An arginine on one of the target's helices is the landmark of this site, with more basic residues nearby and a leucine-rich helical surface alongside. The target is a DUF559 domain-containing protein from Deinococcus, and the binder is an antibody Fv. All structures and binding effects here are computed estimates that experiments would have to confirm.

Target sequence: MTPEEALLWRHLRGKKLGVSFRRQEPMGRYVADFVCYEQSLVIELDGSQHLNSEADRQRDADMAEHGFETLRFWNHEIRNNLSGVLERIQQTLEARGEL

Starting design: VH: EVQLVESGGGLVQPGGSLRLSCAASGFTFSSYLMNWVRQAPGKGLEWVGEIDYPDADYTTHYAESVKGRFTISRDDSKNSLYLQMNSLKTEDTAVYYCARLHDLLGPADSEEYLFHPWGQGTTVTVSS VL: DIVMTQTPLSLSVTPGQPASISCKSSQSLTVGGVRSGLNWVLQKPGQSPQRLIYEASNRASGVPDRFSGSGSGTDFTLKISRVEAEDVGVYYCMQDLSLQTFGQGTKLEIK

Here is the predicted structure of the unmutated complex.
């Protein structure tokens, strides 16, 4: 687990945002950095060397076909704006909550 | 009662090594992220590093001033936290505290966990 | 790394008078508009540090109600409504959103 993943996981674990997350979760041919099954949300963290946007679009599309929304954050966002990252995750979870 | 007791401090020469211990009691040690914090003589508090618990693979983080020289470990079966300090410098001279810090977005601390979340400290002196 | 800046670094107060300490962070510590990873810690002379305030405004158990914390985002304040002799020591703000970082400390003395 990367330092940025560990930092984010500290705030996701134990239902701290009101829902359960799993980390390093196999999902078909992919491994999700974090997933909340309850609200069908995948979270992916990318380093600066992660520049394969075509693969990212395909991965996100595959997840979307199964009802999962993907949130992507750069590792520098985790380091430099963790509160904003957490707020966006929380807002996304709330928006995906029941109609 | 929550207790954290540091030990292992002493006098050591520059370039030497020292291992600090922290004995924990009164809470479920294996469920908490643990920290080392130091205070140089006449100076403020400086965070040294942390070690997480099993759900986070015991992930560690360190202040830049100690990265590569200090190693934090824990033994959950002994309720013990450790700090291995190598390549010691005179600027590492400080009182070293182990601490259980508040966990943002977790449940509020219960009153039973509000006693002494910091240890009494152990003194490390790095001097020729 | 989140930098924490305290002002003032030293404070001399007449007993019974109020005191106020400011803490500013280099990035927002507030999540969901309501929870802030900002703590206040007091180190009395010759003692280990002890927690006064967590999540910006919540008093730890046993902390007198003359201590209050406020603020959000990047700006936080600790207030003591009426300073007593037992309040002398060094006050630190500390963030625990992203690792842990302490402010420089504010030494409170009685005039």
């Amino acid at each position: 687990m990367t330092p940025e993943e560990a930092l984010l996981w500290r705030h996701l674990r134990g239902k701290k945002l009101g829902v359960s997350f799993r980390r390093q979760e196999p999902m078909g041919r992919y491994v999700a950095d974090f997933v909340c099954y309850e609200q069908s949300l995948v979270i992916e963290l990318d380093g600066s060397q992660h520049l394969n946007s075509e693969a990212d679009r395909q991965r996100d599309a595959d997840m979307a076909e199964h009802g999962f929304e993907t949130l992507r954050f750069w590792n520098h966002e985790i380091r430099n704006n963790l509160s904003g990252v957490l707020e966006r995750i929380q807002q996304t979870l709330e928006a995906r909550g029941e109609l | 009662e929550v207790q954290l007791v540091e030990s292992g401090g002493g006098l050591v020469q520059p370039g030497g090594s020292l291992r600090l211990s922290c004995a924990a009691s009164g809470f479920t040690f294996s469920s908490y992220l643990m920290n080392w914090v130091r205070q140089a003589p006449g100076k403020g508090l400086e965070w040294v590093g942390e070690i997480d618990y099993p759900d986070a693979d015991y992930t560690t983080h360190y202040a830049e001033s100690v990265k590569g020289r200090f190693t934090i470990s824990r033994d959950d079966s002994k309720n013990s936290l450790y700090l291995q300090m190598n390549s010691l410098k005179t600027e590492d001279t400080a009182v070293y505290y182990c601490a259980r810090l508040h966990d943002l977005l977790g449940p509020a601390d219960s009153e039973e966990y509000l006693f002494h979340p910091w240890g009494q400290g152990t003194t490390v002196t790095v001097s020729s | 790394d989140i930098v924490m800046t305290q002002t003032p670094l030293s404070l001399s107060v007449t007993p019974g008078q109020p005191a106020s300490i400011s803490c500013k962070s280099s990035q927002s510590l507030t999540v969901g508009g309501v929870r802030s990873g900002l703590n206040w810690v007091l180190q009395k002379p010759g003692q280990s540090p002890q927690r006064l305030i967590y999540e910006a405004s919540n008093r730890a158990s046993g902390v007198p109600d003359r201590f209050s914390g406020s603020g959000s985002g990047t700006d936080f304040t600790l207030k003591i409504s009426r300073v007593e002799a037992e309040d002398v020591g060094v006050y630190y703000c500390m963030q625990d959103l992203s690792l842990q970082t302490f402010g420089q400390g504010t030494k409170l003395e009685i005039k």

Numbering is sequential along each chain, with no antibody scheme. The landmark, target R10, starts out between heavy-chain L33 and E50. Each variant is compared with its parent, the best design so far.

The first variant combines heavy-chain D to S at position 55, T to G at position 59 and D to E at position 103 with light-chain S to F at position 98, and ranks far worse. In the parent, the heavy-chain residues meet target R23, A6 and K16 respectively, while the serine grazes target L7, R79 and L82. Phenylalanine might crowd that spot, but no reliable complex is predicted and the blame cannot be divided.

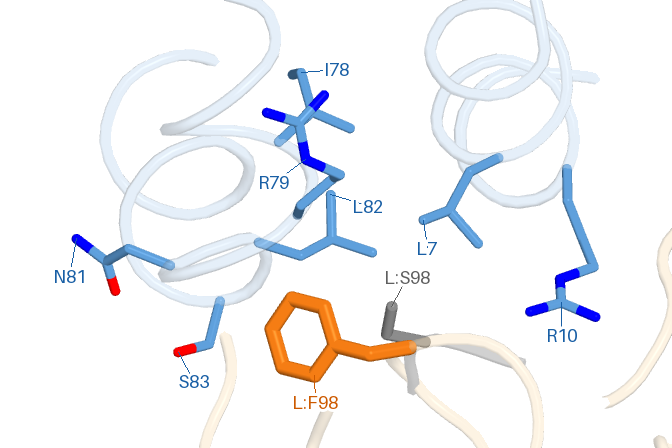
Light-chain S to F at position 98 on the parent's pose, with the old side chain gray, the new one orange and target residues, including L7, R79 and L82, blue. Dashes in these pictures mark polar contacts in a single prediction; a bond that most other predictions lack is treated as absent in the text.

Light-chain Q to Y at position 27 is predicted to be severely damaging. This CDR-L1 glutamine rests against target N80 and hydrogen-bonds to the backbone of R79, N80 and N81. The variant has no dependable pose; plausibly, a rigid ring cannot follow that backbone as a flexible amide does.

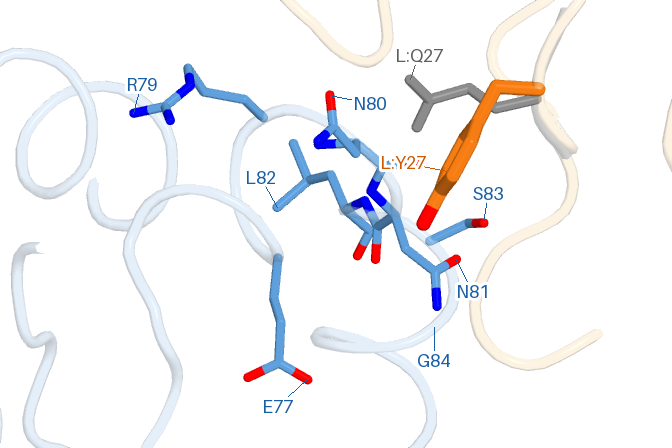
Light-chain Q to Y at position 27, overlaid on the parent's pose near target R79, N80 and N81.

Heavy-chain D to S at position 103 comes out far behind in the prediction. The CDR-H3 aspartate forms a salt bridge with target K16, which neutral serine cannot make. That suggests the charge matters in this parent, although the variant's placement is too uncertain to check.

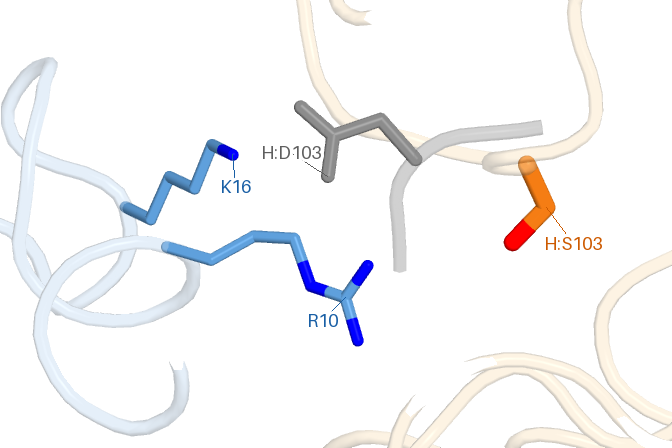
Heavy-chain D to S at position 103 on the parent's pose, with target R10 and K16.

Heavy-chain Y to D at position 53 is predicted to be tolerated, ranking about level, so the parent stays. The CDR-H2 tyrosine lies against target R13 and hydrogen-bonds to it, whereas aspartate forms a salt bridge. Charge pairing apparently makes up for the lost packing.

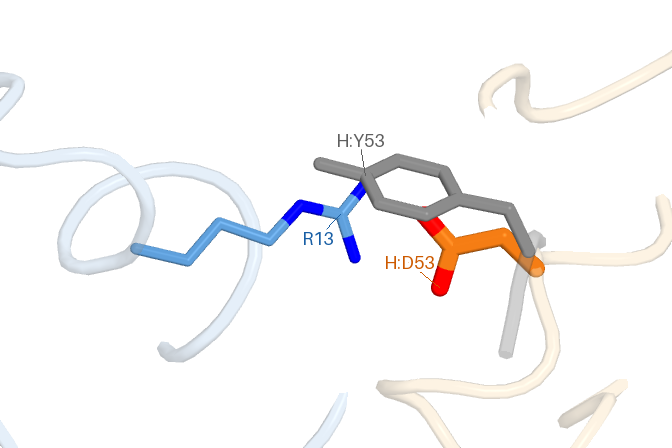
Heavy-chain Y to D at position 53 beside target R13.

Pairing heavy-chain L to W at position 33 with L to P at position 105 ranks far worse. These leucines lean on target R10 and K16 respectively, whose long side chains offer nonpolar surface as well as charge. Tryptophan may be too bulky, or proline may distort CDR-H3, but there is no trustworthy model to decide from.

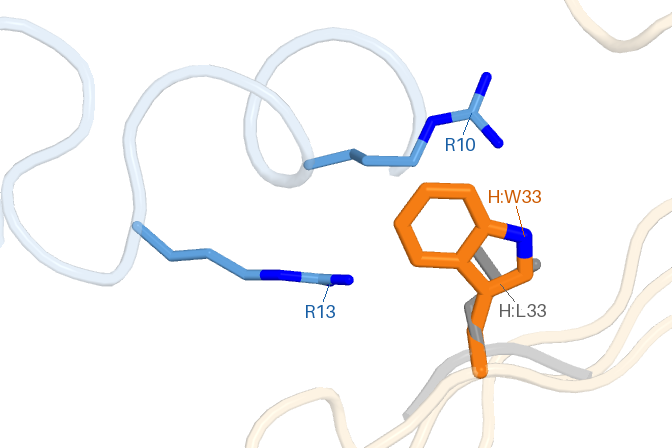
Heavy-chain L to W at position 33 on the parent's pose, with target R10 and R13.

Heavy-chain P to L at position 54 plus light-chain L to T at position 97 is predicted to be highly damaging. The proline only brushes target R23, but the CDR-L3 leucine nestles against target L82 and S83 and has a backbone hydrogen bond to H11. No clear binding mode emerges, perhaps through lost hydrophobic contact or a loosened CDR-H2.

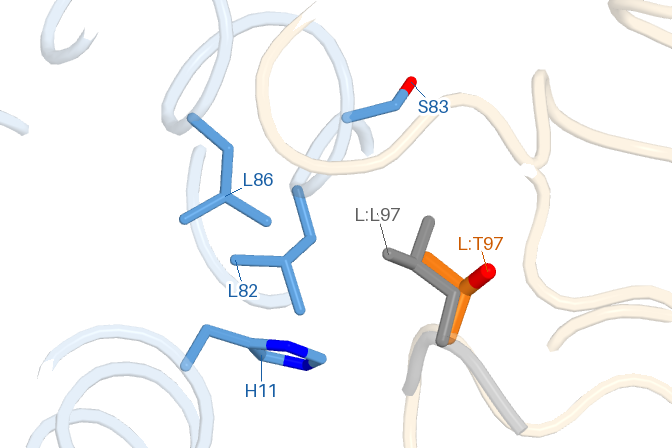
Light-chain L to T at position 97 on the parent's pose, among target H11, L82, S83 and L86.

With light-chain Q to M at position 27 and L to A at position 97, the design ranks much worse. Methionine lacks the amide suited to the target backbone around N80, and alanine offers little to fill the space by target L82. Either could explain why the complex becomes uncertain.

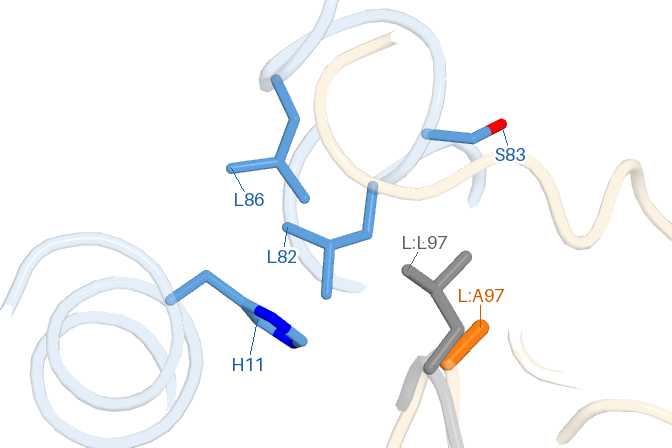
Light-chain L to A at position 97 on the parent's pose, near target H11, L82 and S83.

Heavy-chain A to F at position 56 with light-chain Q to H at position 27 falls far behind in the prediction. The alanine sits just within reach of target M1, W9, R13 and R23, where a ring may not fit, and histidine may miss glutamine's hydrogen bonds. Without a reliable pose, both remain conjecture.

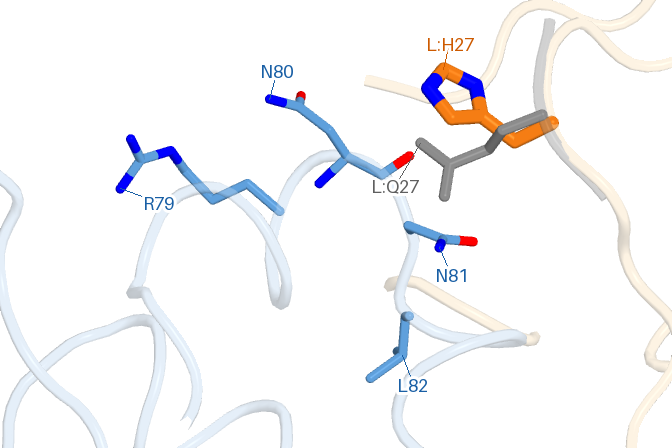
Light-chain Q to H at position 27 beside target R79, N80, N81 and L82.

A variant carrying heavy-chain L to Q at position 33, D to I at position 55 and T to A at position 59, plus light-chain Q to M at position 27, ranks far worse. It alters the partners of target R10, R23, A6 and N80 at once and cannot be placed with confidence, so no single cause stands out.

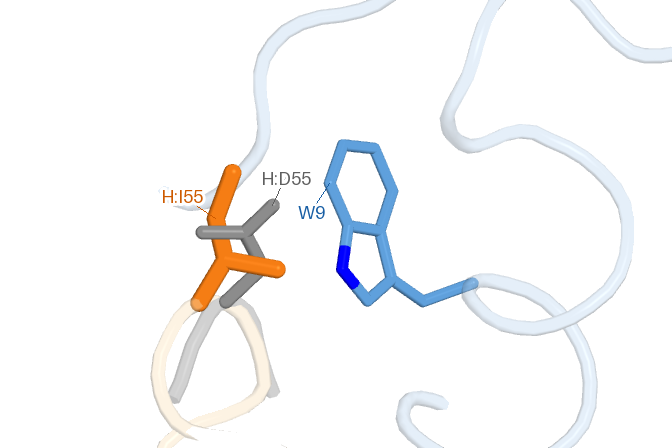
Heavy-chain D to I at position 55 on the parent's pose, next to target W9.

Heavy-chain L to I at position 33 and A to G at position 108, with light-chain T to S at position 30 and V to S at position 34, come out ahead in the prediction and are carried forward. Isoleucine keeps the contact with target R10. Light-chain S30 makes a backbone hydrogen bond to target S83, which threonine hardly reaches, and the other two positions have no consistent target contact before or after.

Nearby, light-chain S28 trades its backbone hydrogen bond to target S83 for a side-chain one, light-chain V31 leaves S83, and heavy-chain L104 leaves target H11. A reseated CDR-L1 may be the benefit, but no mutation is isolated.

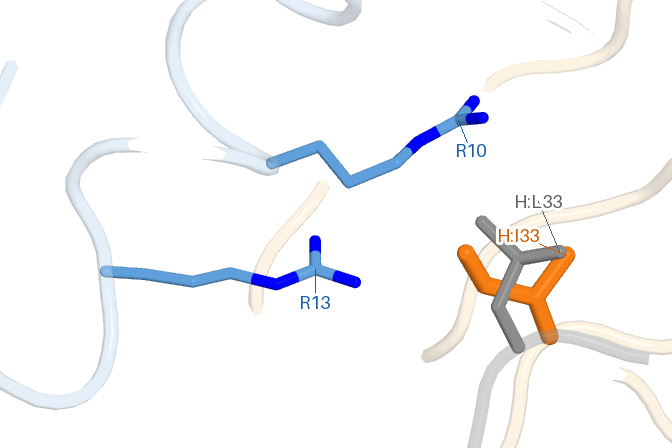
Heavy-chain L to I at position 33 with target R10 and R13.

Heavy-chain E to P at position 111 together with light-chain S to N at position 28 is predicted to be advantageous, and this variant becomes the parent. Asparagine packs against target S83 where serine has a hydrogen bond, while neither residue at position 111 steadily touches the target. In CDR-H2, D52 moves its salt bridge from target R13 to R10, and D55 picks up R13. That arrangement may help, though the contacts do not show how the mutations cause it.

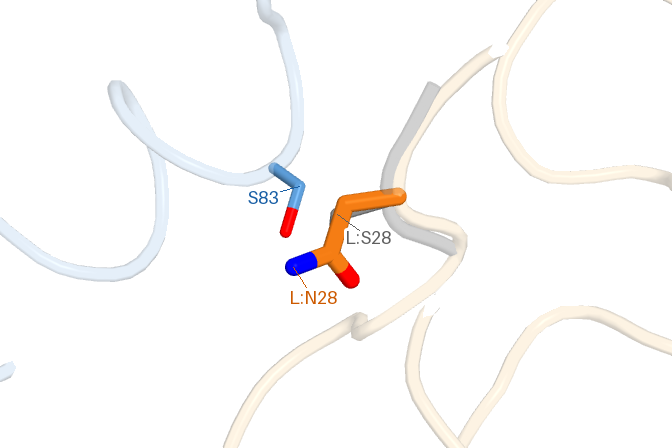
Light-chain S to N at position 28 beside target S83.

Light-chain Q to P at position 100 ranks better and is kept. Glutamine only skims target R10, and proline makes no lasting contact. The gains appear on the heavy chain, where Y53 now lies against target R10 and D55 both touches and hydrogen-bonds to target W9. The effect looks indirect, possibly through a stiffer CDR-L3.

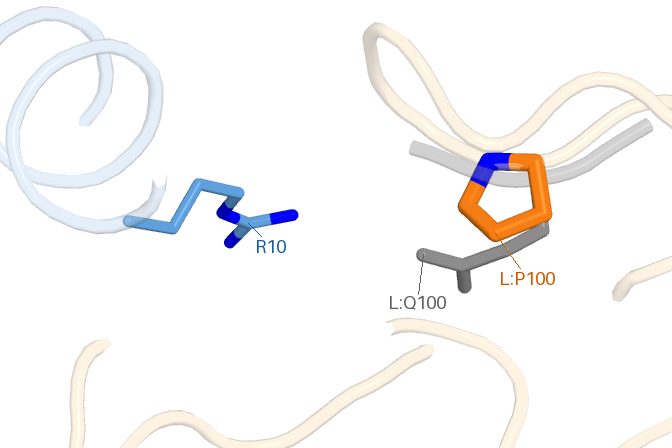
Light-chain Q to P at position 100 near target R10.

Light-chain Q to D at position 27 comes out behind in the prediction. In this parent the glutamine's contribution is packing against target N80, which the shorter aspartate scarcely reaches. Light-chain V31 also loses a backbone hydrogen bond to target Q90, suggesting that the disturbance spreads along CDR-L1.

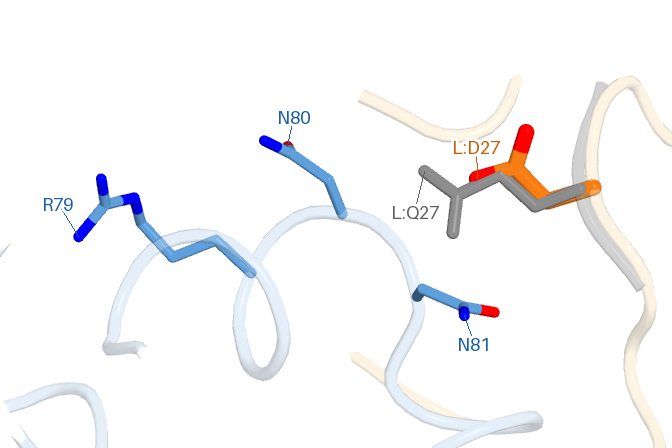
Light-chain Q to D at position 27 with target R79, N80 and N81.

Combining light-chain Q to Y at position 27 with S to Q at position 30 is predicted to be very damaging. The parent residues hold target N80 and S83, and both replacements are larger. Crowding is plausible, but the modelled complex is too doubtful to show it.

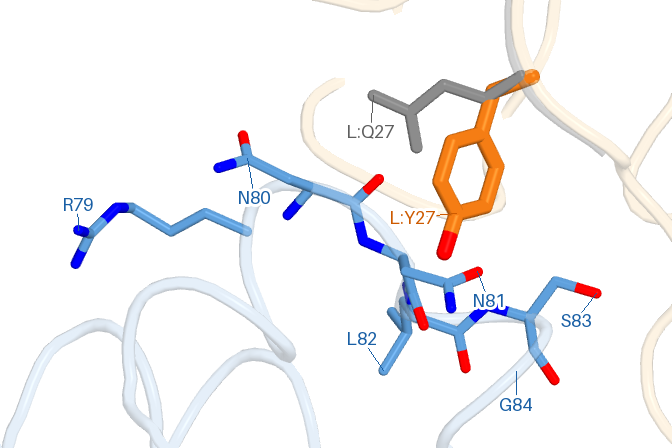
Light-chain Q to Y at position 27 on the parent's pose, alongside target R79 through G84.

Heavy-chain H to S at position 102 with light-chain V to I at position 31 ranks about the same, leaving the parent unchanged. Serine gives up histidine's hydrogen bond to target R10, and isoleucine loses the backbone bond to target Q90, only grazing H11 and L86. Heavy-chain L104 settles against target R10 and K16, which may offset the losses.

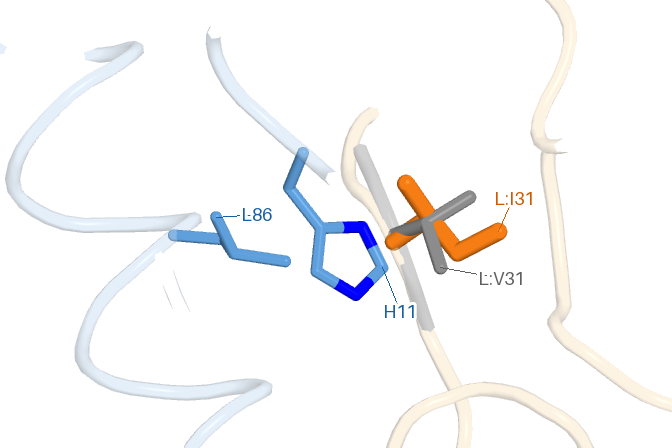
Light-chain V to I at position 31 near target H11 and L86.

On the current parent, light-chain Q to Y at position 27 alone ranks far worse. Tyrosine replaces the packing at target N80 with a hydrogen bond to the R79 backbone, and the binder shifts. Heavy-chain I33, D52 and Y53 lose their contacts with target R10, while I33, E50 and D52 engage R13. Accommodating the ring seems to pull the heavy chain out of register.

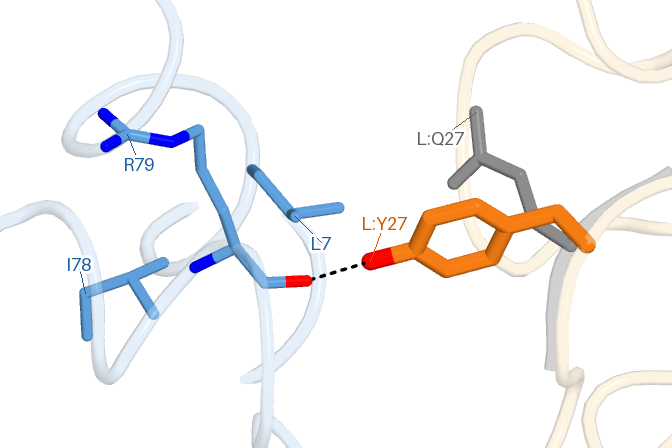
Light-chain Q to Y at position 27, with the parent laid onto the new pose near target L7, I78 and R79.

Heavy-chain S to T at position 31, joined by light-chain L to T at position 29, R to I at position 35 and L to I at position 97, lands far behind in the prediction. Of the original residues, only L97 has substantial target contacts. Isoleucine's earlier branching might fit poorly against target L82 and S83, or the CDR-L1 mutations might reshape their loop; no convincing pose settles it.

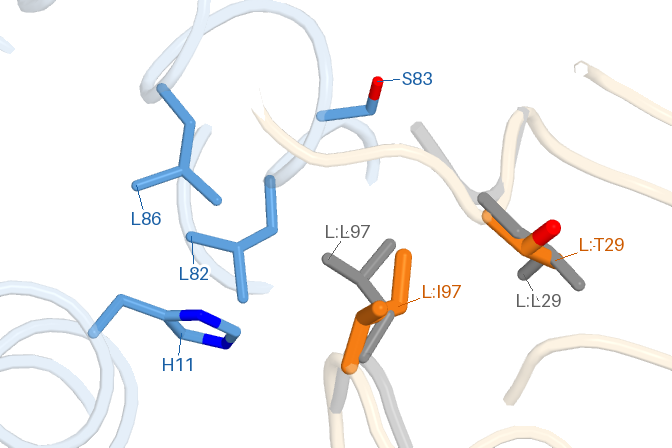
Light-chain L to I at position 97 and L to T at position 29 on the parent's pose, with target H11, L82, S83 and L86.

The best design overall ranks far better than the start. It carries heavy-chain I33, G108 and P111, and light-chain N28, S30, S34 and P100.

Final design: VH: EVQLVESGGGLVQPGGSLRLSCAASGFTFSSYIMNWVRQAPGKGLEWVGEIDYPDADYTTHYAESVKGRFTISRDDSKNSLYLQMNSLKTEDTAVYYCARLHDLLGPGDSPEYLFHPWGQGTTVTVSS VL: DIVMTQTPLSLSVTPGQPASISCKSSQNLSVGGSRSGLNWVLQKPGQSPQRLIYEASNRASGVPDRFSGSGSGTDFTLKISRVEAEDVGVYYCMQDLSLPTFGQGTKLEIK

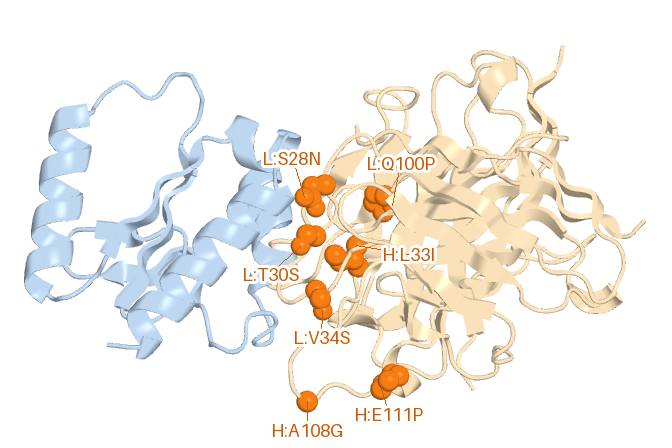
The whole final complex, with the target pale blue, the binder pale orange and side chains that differ from the start as orange spheres.

Against this target, the predictions favor an acidic CDR-H2 facing the arginines: heavy-chain E50 and D52 for target R10, D55 for R13 and nearby W9, and D57 for R23. Target R10 also suits a medium aliphatic side chain at heavy-chain position 33. Heavy-chain position 53 accepts tyrosine or aspartate in the starting design. Aspartate is worth retaining at heavy-chain position 103, although its bridge to target K16 is absent from the final model, where heavy-chain P107 rests on that lysine.

On the light chain, the predictions favor glutamine at position 27 against target N80, small polar residues at positions 28 and 30 by target S83, and proline at position 100. Leucine looks safest at position 97, against target L82 and S83, though it is only ever replaced alongside other mutations. The clearest things to avoid are tyrosine or aspartate at light-chain position 27 and serine at heavy-chain position 103.